# Minibinder variants against a bacterial DUF1330 domain-containing protein

The target is a DUF1330 domain-containing protein from bacteria.

Target sequence: MEGTWDCRHRNRKPEDAVAGIFIAFVNVTDPEKYKNYMALTPAAVAAYDGEWLVRGGATETMEGPEETRRVVAIRFPSVERAREFWTSQEYQTAKIERAGAAEMHAILAEGV

Starting binder: QPELEFDYSRVSEGDFDRFVEQNKGKYSEAAASVTLRAAKRIGSPERFRRFARQMSPEQRRVFLSILRDFRDAMRRRQ

This is the structural model for those sequences.
Amino acid sequence: MEGTWDCRHRNRKPEDAVAGIFIAFVNVTDPEKYKNYMALTPAAVAAYDGEWLVRGGATETMEGPEETRRVVAIRFPSVERAREFWTSQEYQTAKIERAGAAEMHAILAEGV
Amino acid sequence: QPELEFDYSRVSEGDFDRFVEQNKGKYSEAAASVTLRAAKRIGSPERFRRFARQMSPEQRRVFLSILRDFRDAMRRRQ
Repeated sequence: MEGTWDCRHRNRKPEDAVAGIFIAFVNVTDPEKYKNYMALTPAAVAAYDGEWLVRGGATETMEGPEETRRVVAIRFPSVERAREFWTSQEYQTAKIERAGAAEMHAILAEGV
Repeated sequence: QPELEFDYSRVSEGDFDRFVEQNKGKYSEAAASVTLRAAKRIGSPERFRRFARQMSPEQRRVFLSILRDFRDAMRRRQ
């Protein structure tokens, strides 16, 4: 099929798509409440074909100020899929459970 | 994992809401809702098994318990 705007927009993502990498640095301020959120995110991530790369594992600061926050990294099949995850009812329901329990800095990046 | 073989794609929002309400004392509303909606979206046992490996054993137990109870509730209504 020719590369019309609609076809090009959709087909470009799936066929030539690079991964969508969700990366977050999290200062957990209420660990017990944050656990409620963490109990829900595996199902939400799985629903969108996400694969955990980092889930709060130990870190080592290699340059700059020491990073002490919890690190999360998740690979999704595409940036579009990662956006669907972020806006999904599954994730947004889980997100409410962490309200007031953490300060999160999160980005979505194109992977390779 | 017999819970993963049940066809959640054909389940209505009303069925989810009823289950969540009827099981508040056993499961949090958020846990039941996220689990059942994720199961509907995942749609296949193969996809479930691939990603279930990344859950902790306890998270997987709760996840499967909700699915089992939901499946059993739906089967009793037949």

All structures and outcomes here are computed rather than measured, with each effect judged at the predicted binding interface.

## Helix 2 and its neighbours

Design 1 carries R41V in binder helix 2 and Q54V in helix 3. Owing to these mutations, the predicted complex weakens sharply. In the starting binder, R41 lies against target A47 and Y48, hydrogen-bonds to Y48 and forms a salt bridge with E90. Binder Q54 meets target E51 and W52, bonding to the W52 backbone. The variant cannot be placed reliably. Valine offers neither the reach nor the polar groups, but the two effects cannot be separated.

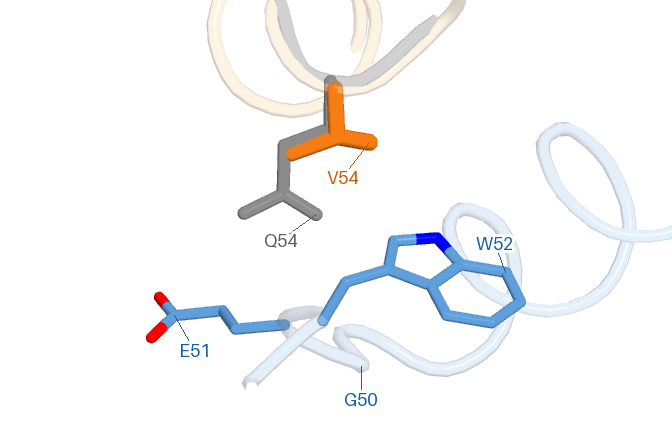
Q54V laid onto the earlier pose near target G50, E51 and W52, with the old side chain gray, the new one orange and target residues blue. Only one of the repeated predictions is pictured each time, with dashes for its possible hydrogen bonds; only those that persist from model to model count as bonds in the text.

Design 2 introduces V34F and A38F in helix 2. The modelled grip of this variant on the target loosens greatly. Originally, binder V34 rests on target L40 and T93, and binder A38 on target A43. With the phenylalanines, no dependable binding arrangement emerges, perhaps because the helices sit too close to admit both rings.

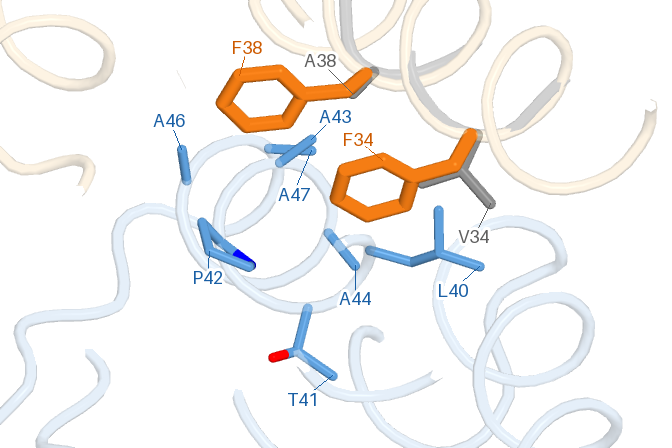
V34F and A38F laid onto the earlier pose, near target residues including L40, A43 and A47.

Design 3 makes R37F, also in helix 2. In terms of predicted binding, R37F makes the binder inferior to the best design so far, still the starting one. The ring keeps arginine's contact with target Q89 and E90 but loses the hydrogen bond to Q89. A rigid ring may follow this surface less well than a flexible chain.

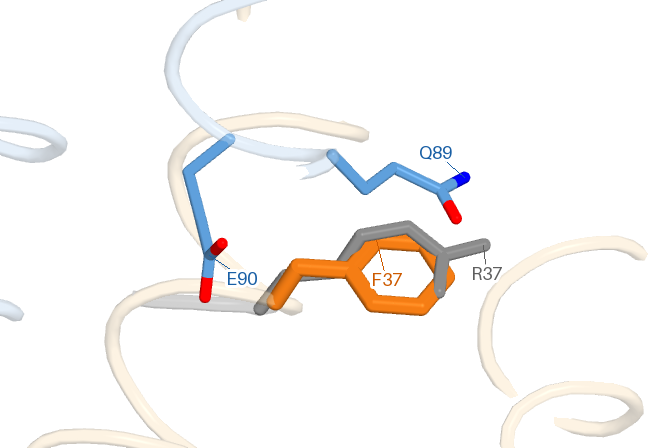
R37F beside target Q89 and E90.

Design 4 carries R41N alone. By prediction, it leaves the binder holding the target far less tightly. The variant finds no trustworthy placement. Asparagine can hydrogen-bond, but it is probably too short to stretch across target A47 toward Y48 as arginine does.

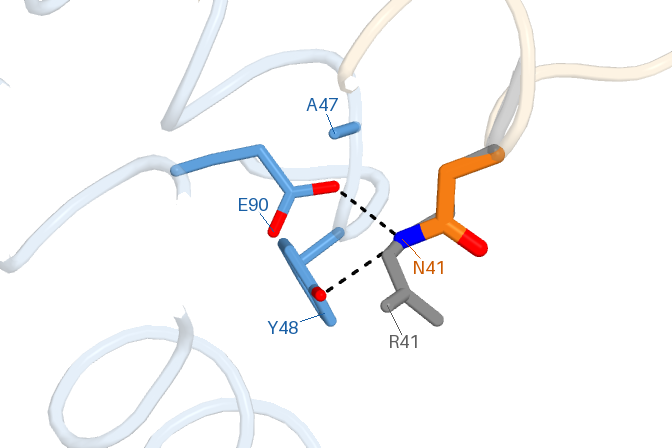
R41N with target A47, Y48 and E90.

Design 5 pairs R37N with Q54R. Given these mutations, computed binding drops. Binder N37 still hydrogen-bonds to target Q89 and touches E90, but no longer lies along Q89. Binder R54 has no lasting contact in place of those with target E51 and W52, while binder V34 gains one with target E90. Either mutation could be responsible.

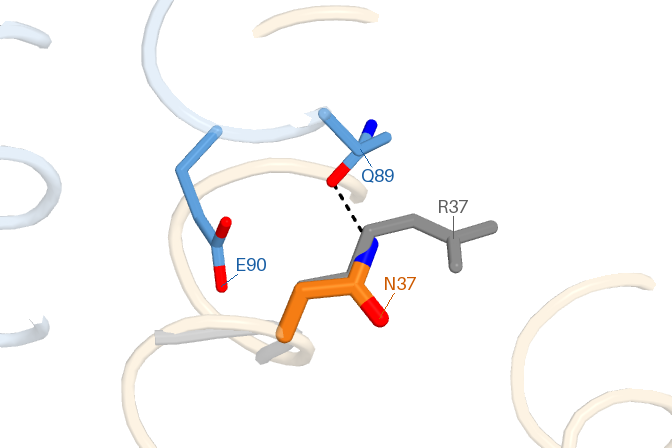
R37N beside target Q89 and E90.

Design 6 combines R37V with Q59I in helix 4. The pair is a predicted setback. Binder V37 touches target Q89 and E90 without a hydrogen bond. Binder I59 trades glutamine's bond to the target M38 backbone for packing against A39 and P42. The added nonpolar contact apparently does not cover the losses.

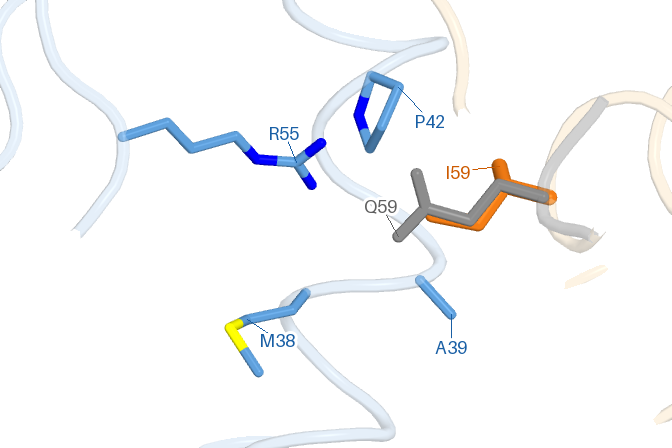
Q59I with target M38, A39, P42 and R55.

## Around target A39 and A43

Design 7 makes F51L in helix 3. Owing to F51L, the predicted complex strengthens greatly. Phenylalanine touches only target A46, whereas leucine settles against P42, A43 and A46. A smaller, branched side chain seems to fit this shallow proline and alanine patch better than a flat ring.

Elsewhere, binder Q54 stops packing against target W52, and binder F63 leaves target A43. Binder R41 replaces R47 as the positive charge near target R81. This becomes the best design so far, and F51L is carried forward.

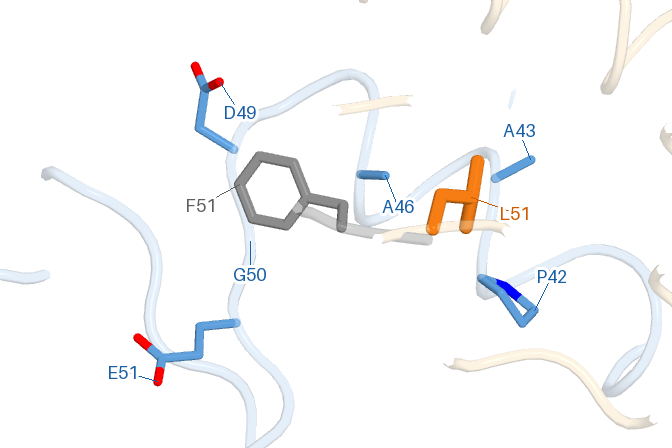
F51L among target residues including P42, A43 and A46.

Design 8 adds R37Q and Q59M. The computed grip of this variant loosens relative to design 7. Binder Q37 stays against target Q89 and E90 but lacks the hydrogen bond. Binder M59 touches target A39, as Q59 does in design 7, and binder M55 loses target P42. Neither mutation can be blamed alone.

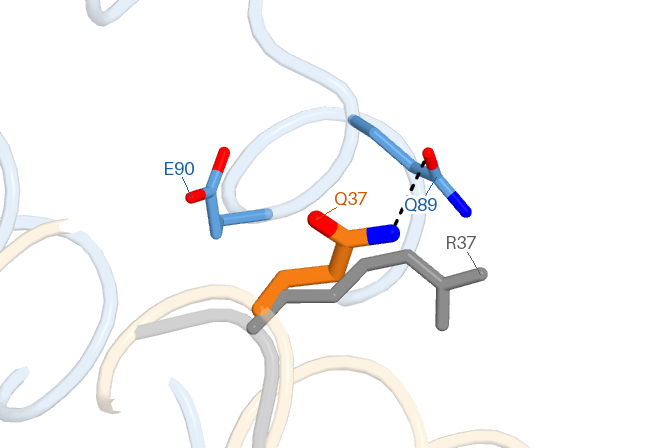
R37Q beside target Q89 and E90.

Design 9 makes A38L. In terms of modelled binding, A38L makes the binder far inferior to the best design so far. Where alanine sits against target A43, leucine instead meets T93, I96 and E97, with the binder docked differently. The original arrangement presumably has no room for a large residue here, which also fits design 2.

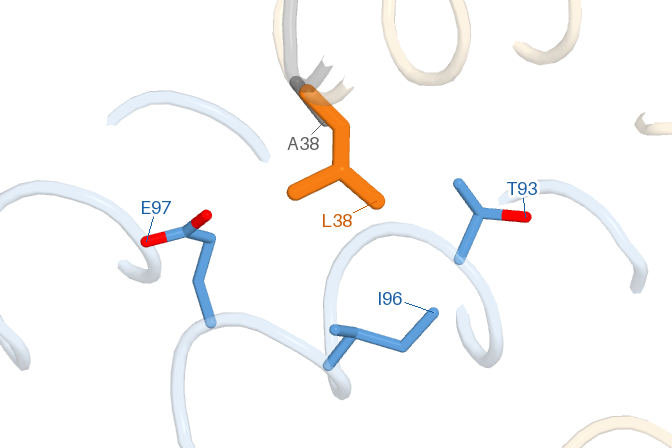
A38L near target T93, I96 and E97, with the old binder laid onto the new pose.

Design 10 joins Q22E in helix 1 with Q59N. Together they are expected to leave the binder holding the target more tightly. Binder position 22 has no lasting target contact before or after, and N59 touches target A39 just as glutamine does. Binder V34 gains target E90, while binder I42 loses target A47. These shifts do not explain the gain or assign it to either mutation. Both are kept in the new best design so far.

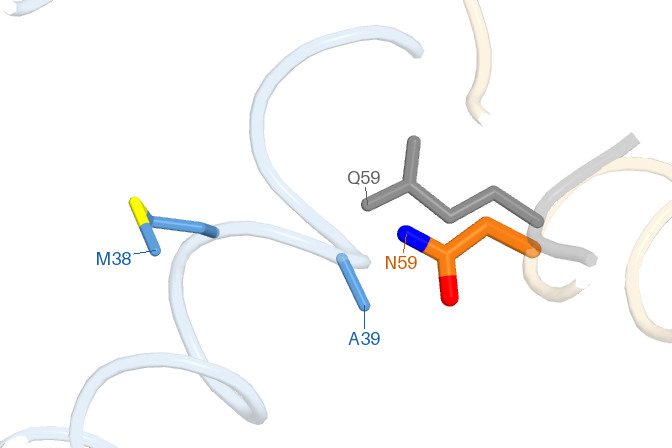
Q59N beside target M38 and A39.

## Along helices 2 and 3

Design 11 carries R37M. Given this mutation, predicted binding stays about level. Methionine lies against target Q89 and E90 without arginine's hydrogen bond, which suggests that a long, flexible chain matters more here than the bond or the charge. Binder I42 regains target A47, binder V34 loses target E90, and binder R41 is no longer near target R81. R37 is retained.

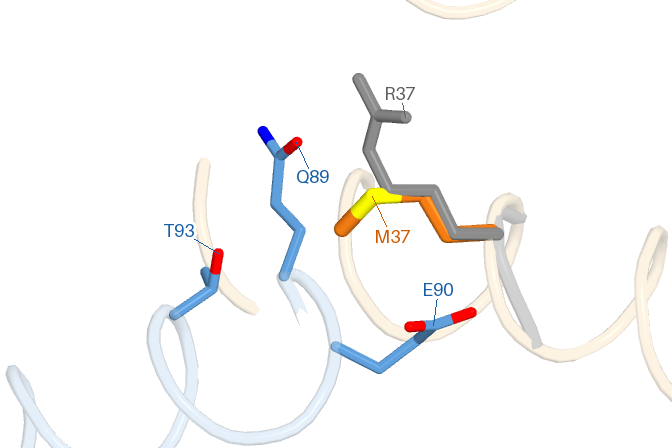
R37M with target Q89, E90 and T93.

Design 12 reverses a helix 3 charge with R50E. By prediction, this is a wash. Binder R50 forms a salt bridge with target D49 in the starting design, but has no stable partner in design 10, and glutamate finds none either. Binder I42 again picks up target A47. The mutation is not kept.

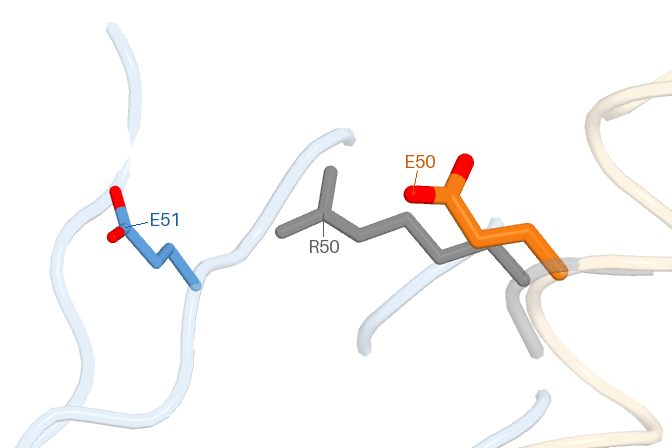
R50E near target E51.

Design 13 makes F48L, also in helix 3. Owing to F48L, the modelled complex strengthens. Neither side chain makes lasting contact with the target. Binder I42 regains target A47 and binder V34 loses target E90, but the same shifts bring no gain in design 11. The contacts therefore leave the result unexplained, though altered packing within the binder is possible. F48L is carried forward in the best design so far.

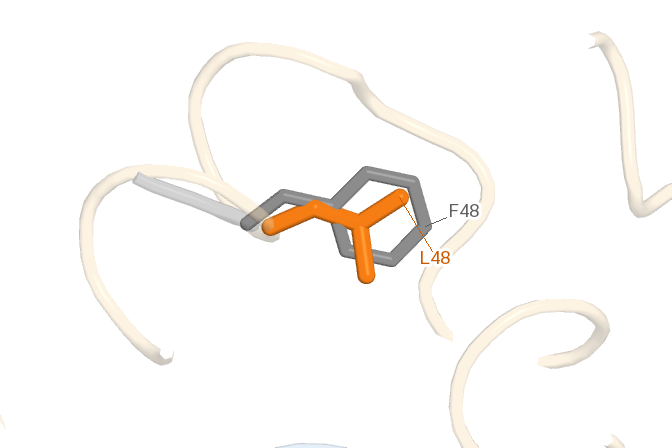
F48L, with no target residue close enough to draw.

Design 14 carries R37N on its own. The predicted grip of this variant loosens. Asparagine touches target E90 but loses both the packing and the hydrogen bond at Q89. Since methionine manages without that bond, shorter reach is the likelier cause.

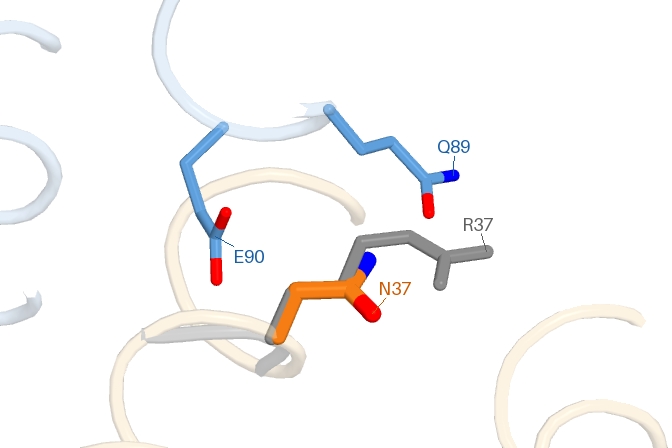
R37N with target Q89 and E90.

## Arginines of helices 4 and 2

Design 15 makes R61E in helix 4. In terms of computed binding, R61E puts the binder on par with the best design so far. Neither residue engages the target consistently, which probably explains why the charge reversal is tolerated. R61 stays.

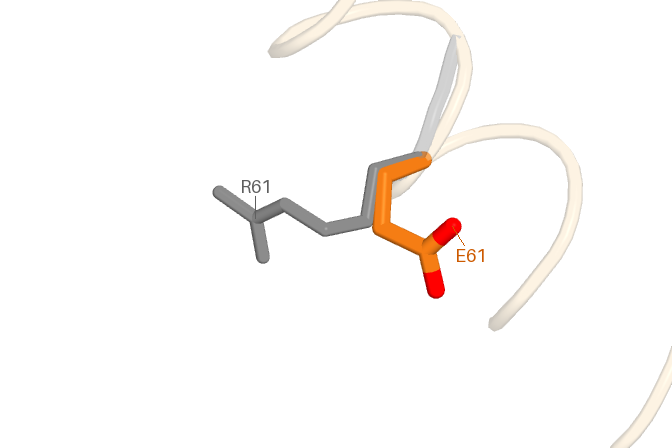
R61E, with no target residue close enough to draw.

Design 16 carries R41K. It is expected to leave the binder holding the target about as tightly. Lysine preserves the packing against target A47 and Y48 and the hydrogen bond to Y48. The salt bridge to target E90 disappears, while binder V34 gains contact with that residue. The bridge thus seems dispensable as long as the side chain reaches Y48. R41 is retained.

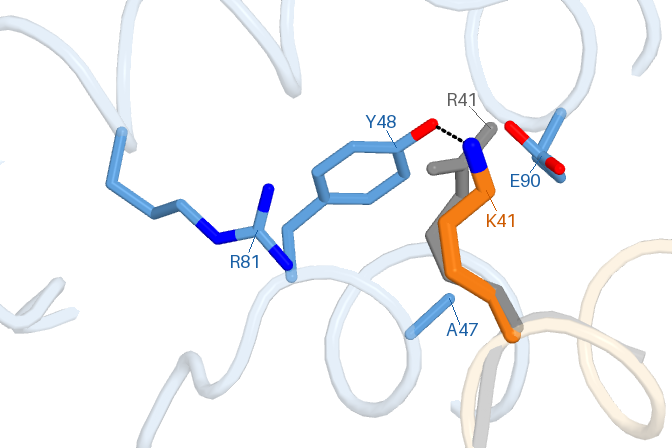
R41K with target A47, Y48, R81 and E90.

Design 17 makes R41A. Given this mutation, predicted binding drops steeply. Alanine only grazes target A47 and E90, and both the salt bridge and all contact with Y48 are gone. Alongside the valine, asparagine and lysine variants, this points to a need for a long side chain with a positive, hydrogen-bonding tip.

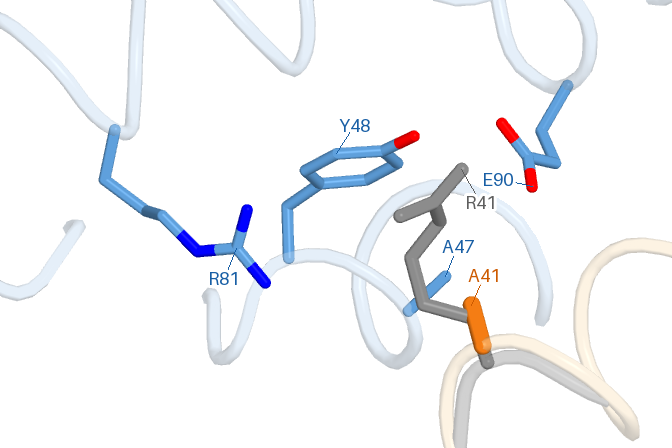
R41A with target A47, Y48, R81 and E90.

## The whole interface

The best design overall is design 13, carrying Q22E, F48L, F51L and Q59N. It is predicted to bind far better than the starting binder, and its interface is modelled with confidence.

Final binder: QPELEFDYSRVSEGDFDRFVEENKGKYSEAAASVTLRAAKRIGSPERLRRLARQMSPENRRVFLSILRDFRDAMRRRQ

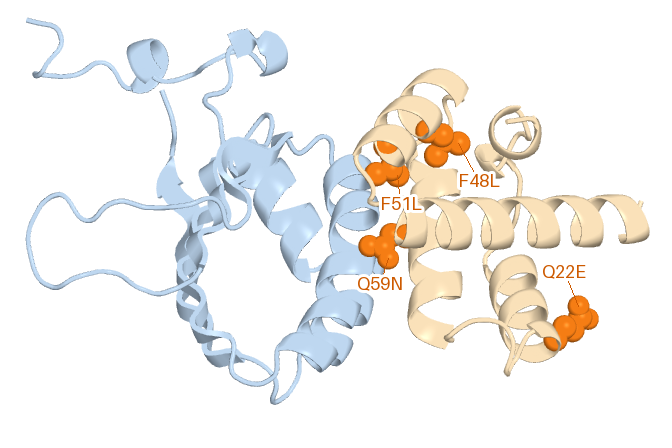
The final complex, with the target pale blue, the binder pale orange and side chains that differ from the start as orange spheres.

The predictions favor compact nonpolar side chains against the target helix running from A39 to A47. Leucine at binder position 51 covers target P42, A43 and A46, and alanine suits position 38 opposite target A43. Binder V34 meets target L40 and T93, and binder I42 meets target A46 and A47.

Beside this patch, they favor long, flexible side chains: arginine or lysine at binder position 41 to reach target Y48, and arginine or methionine at 37 to lie along target Q89 and E90. Binder L48, and E22 together with N59, are also preferred for reasons the contacts do not reveal, while positions 50 and 61 tolerate either charge. The changes to avoid, by these predictions, are bulk at 38, short side chains at 37 or 41, and phenylalanine at 37 or 51.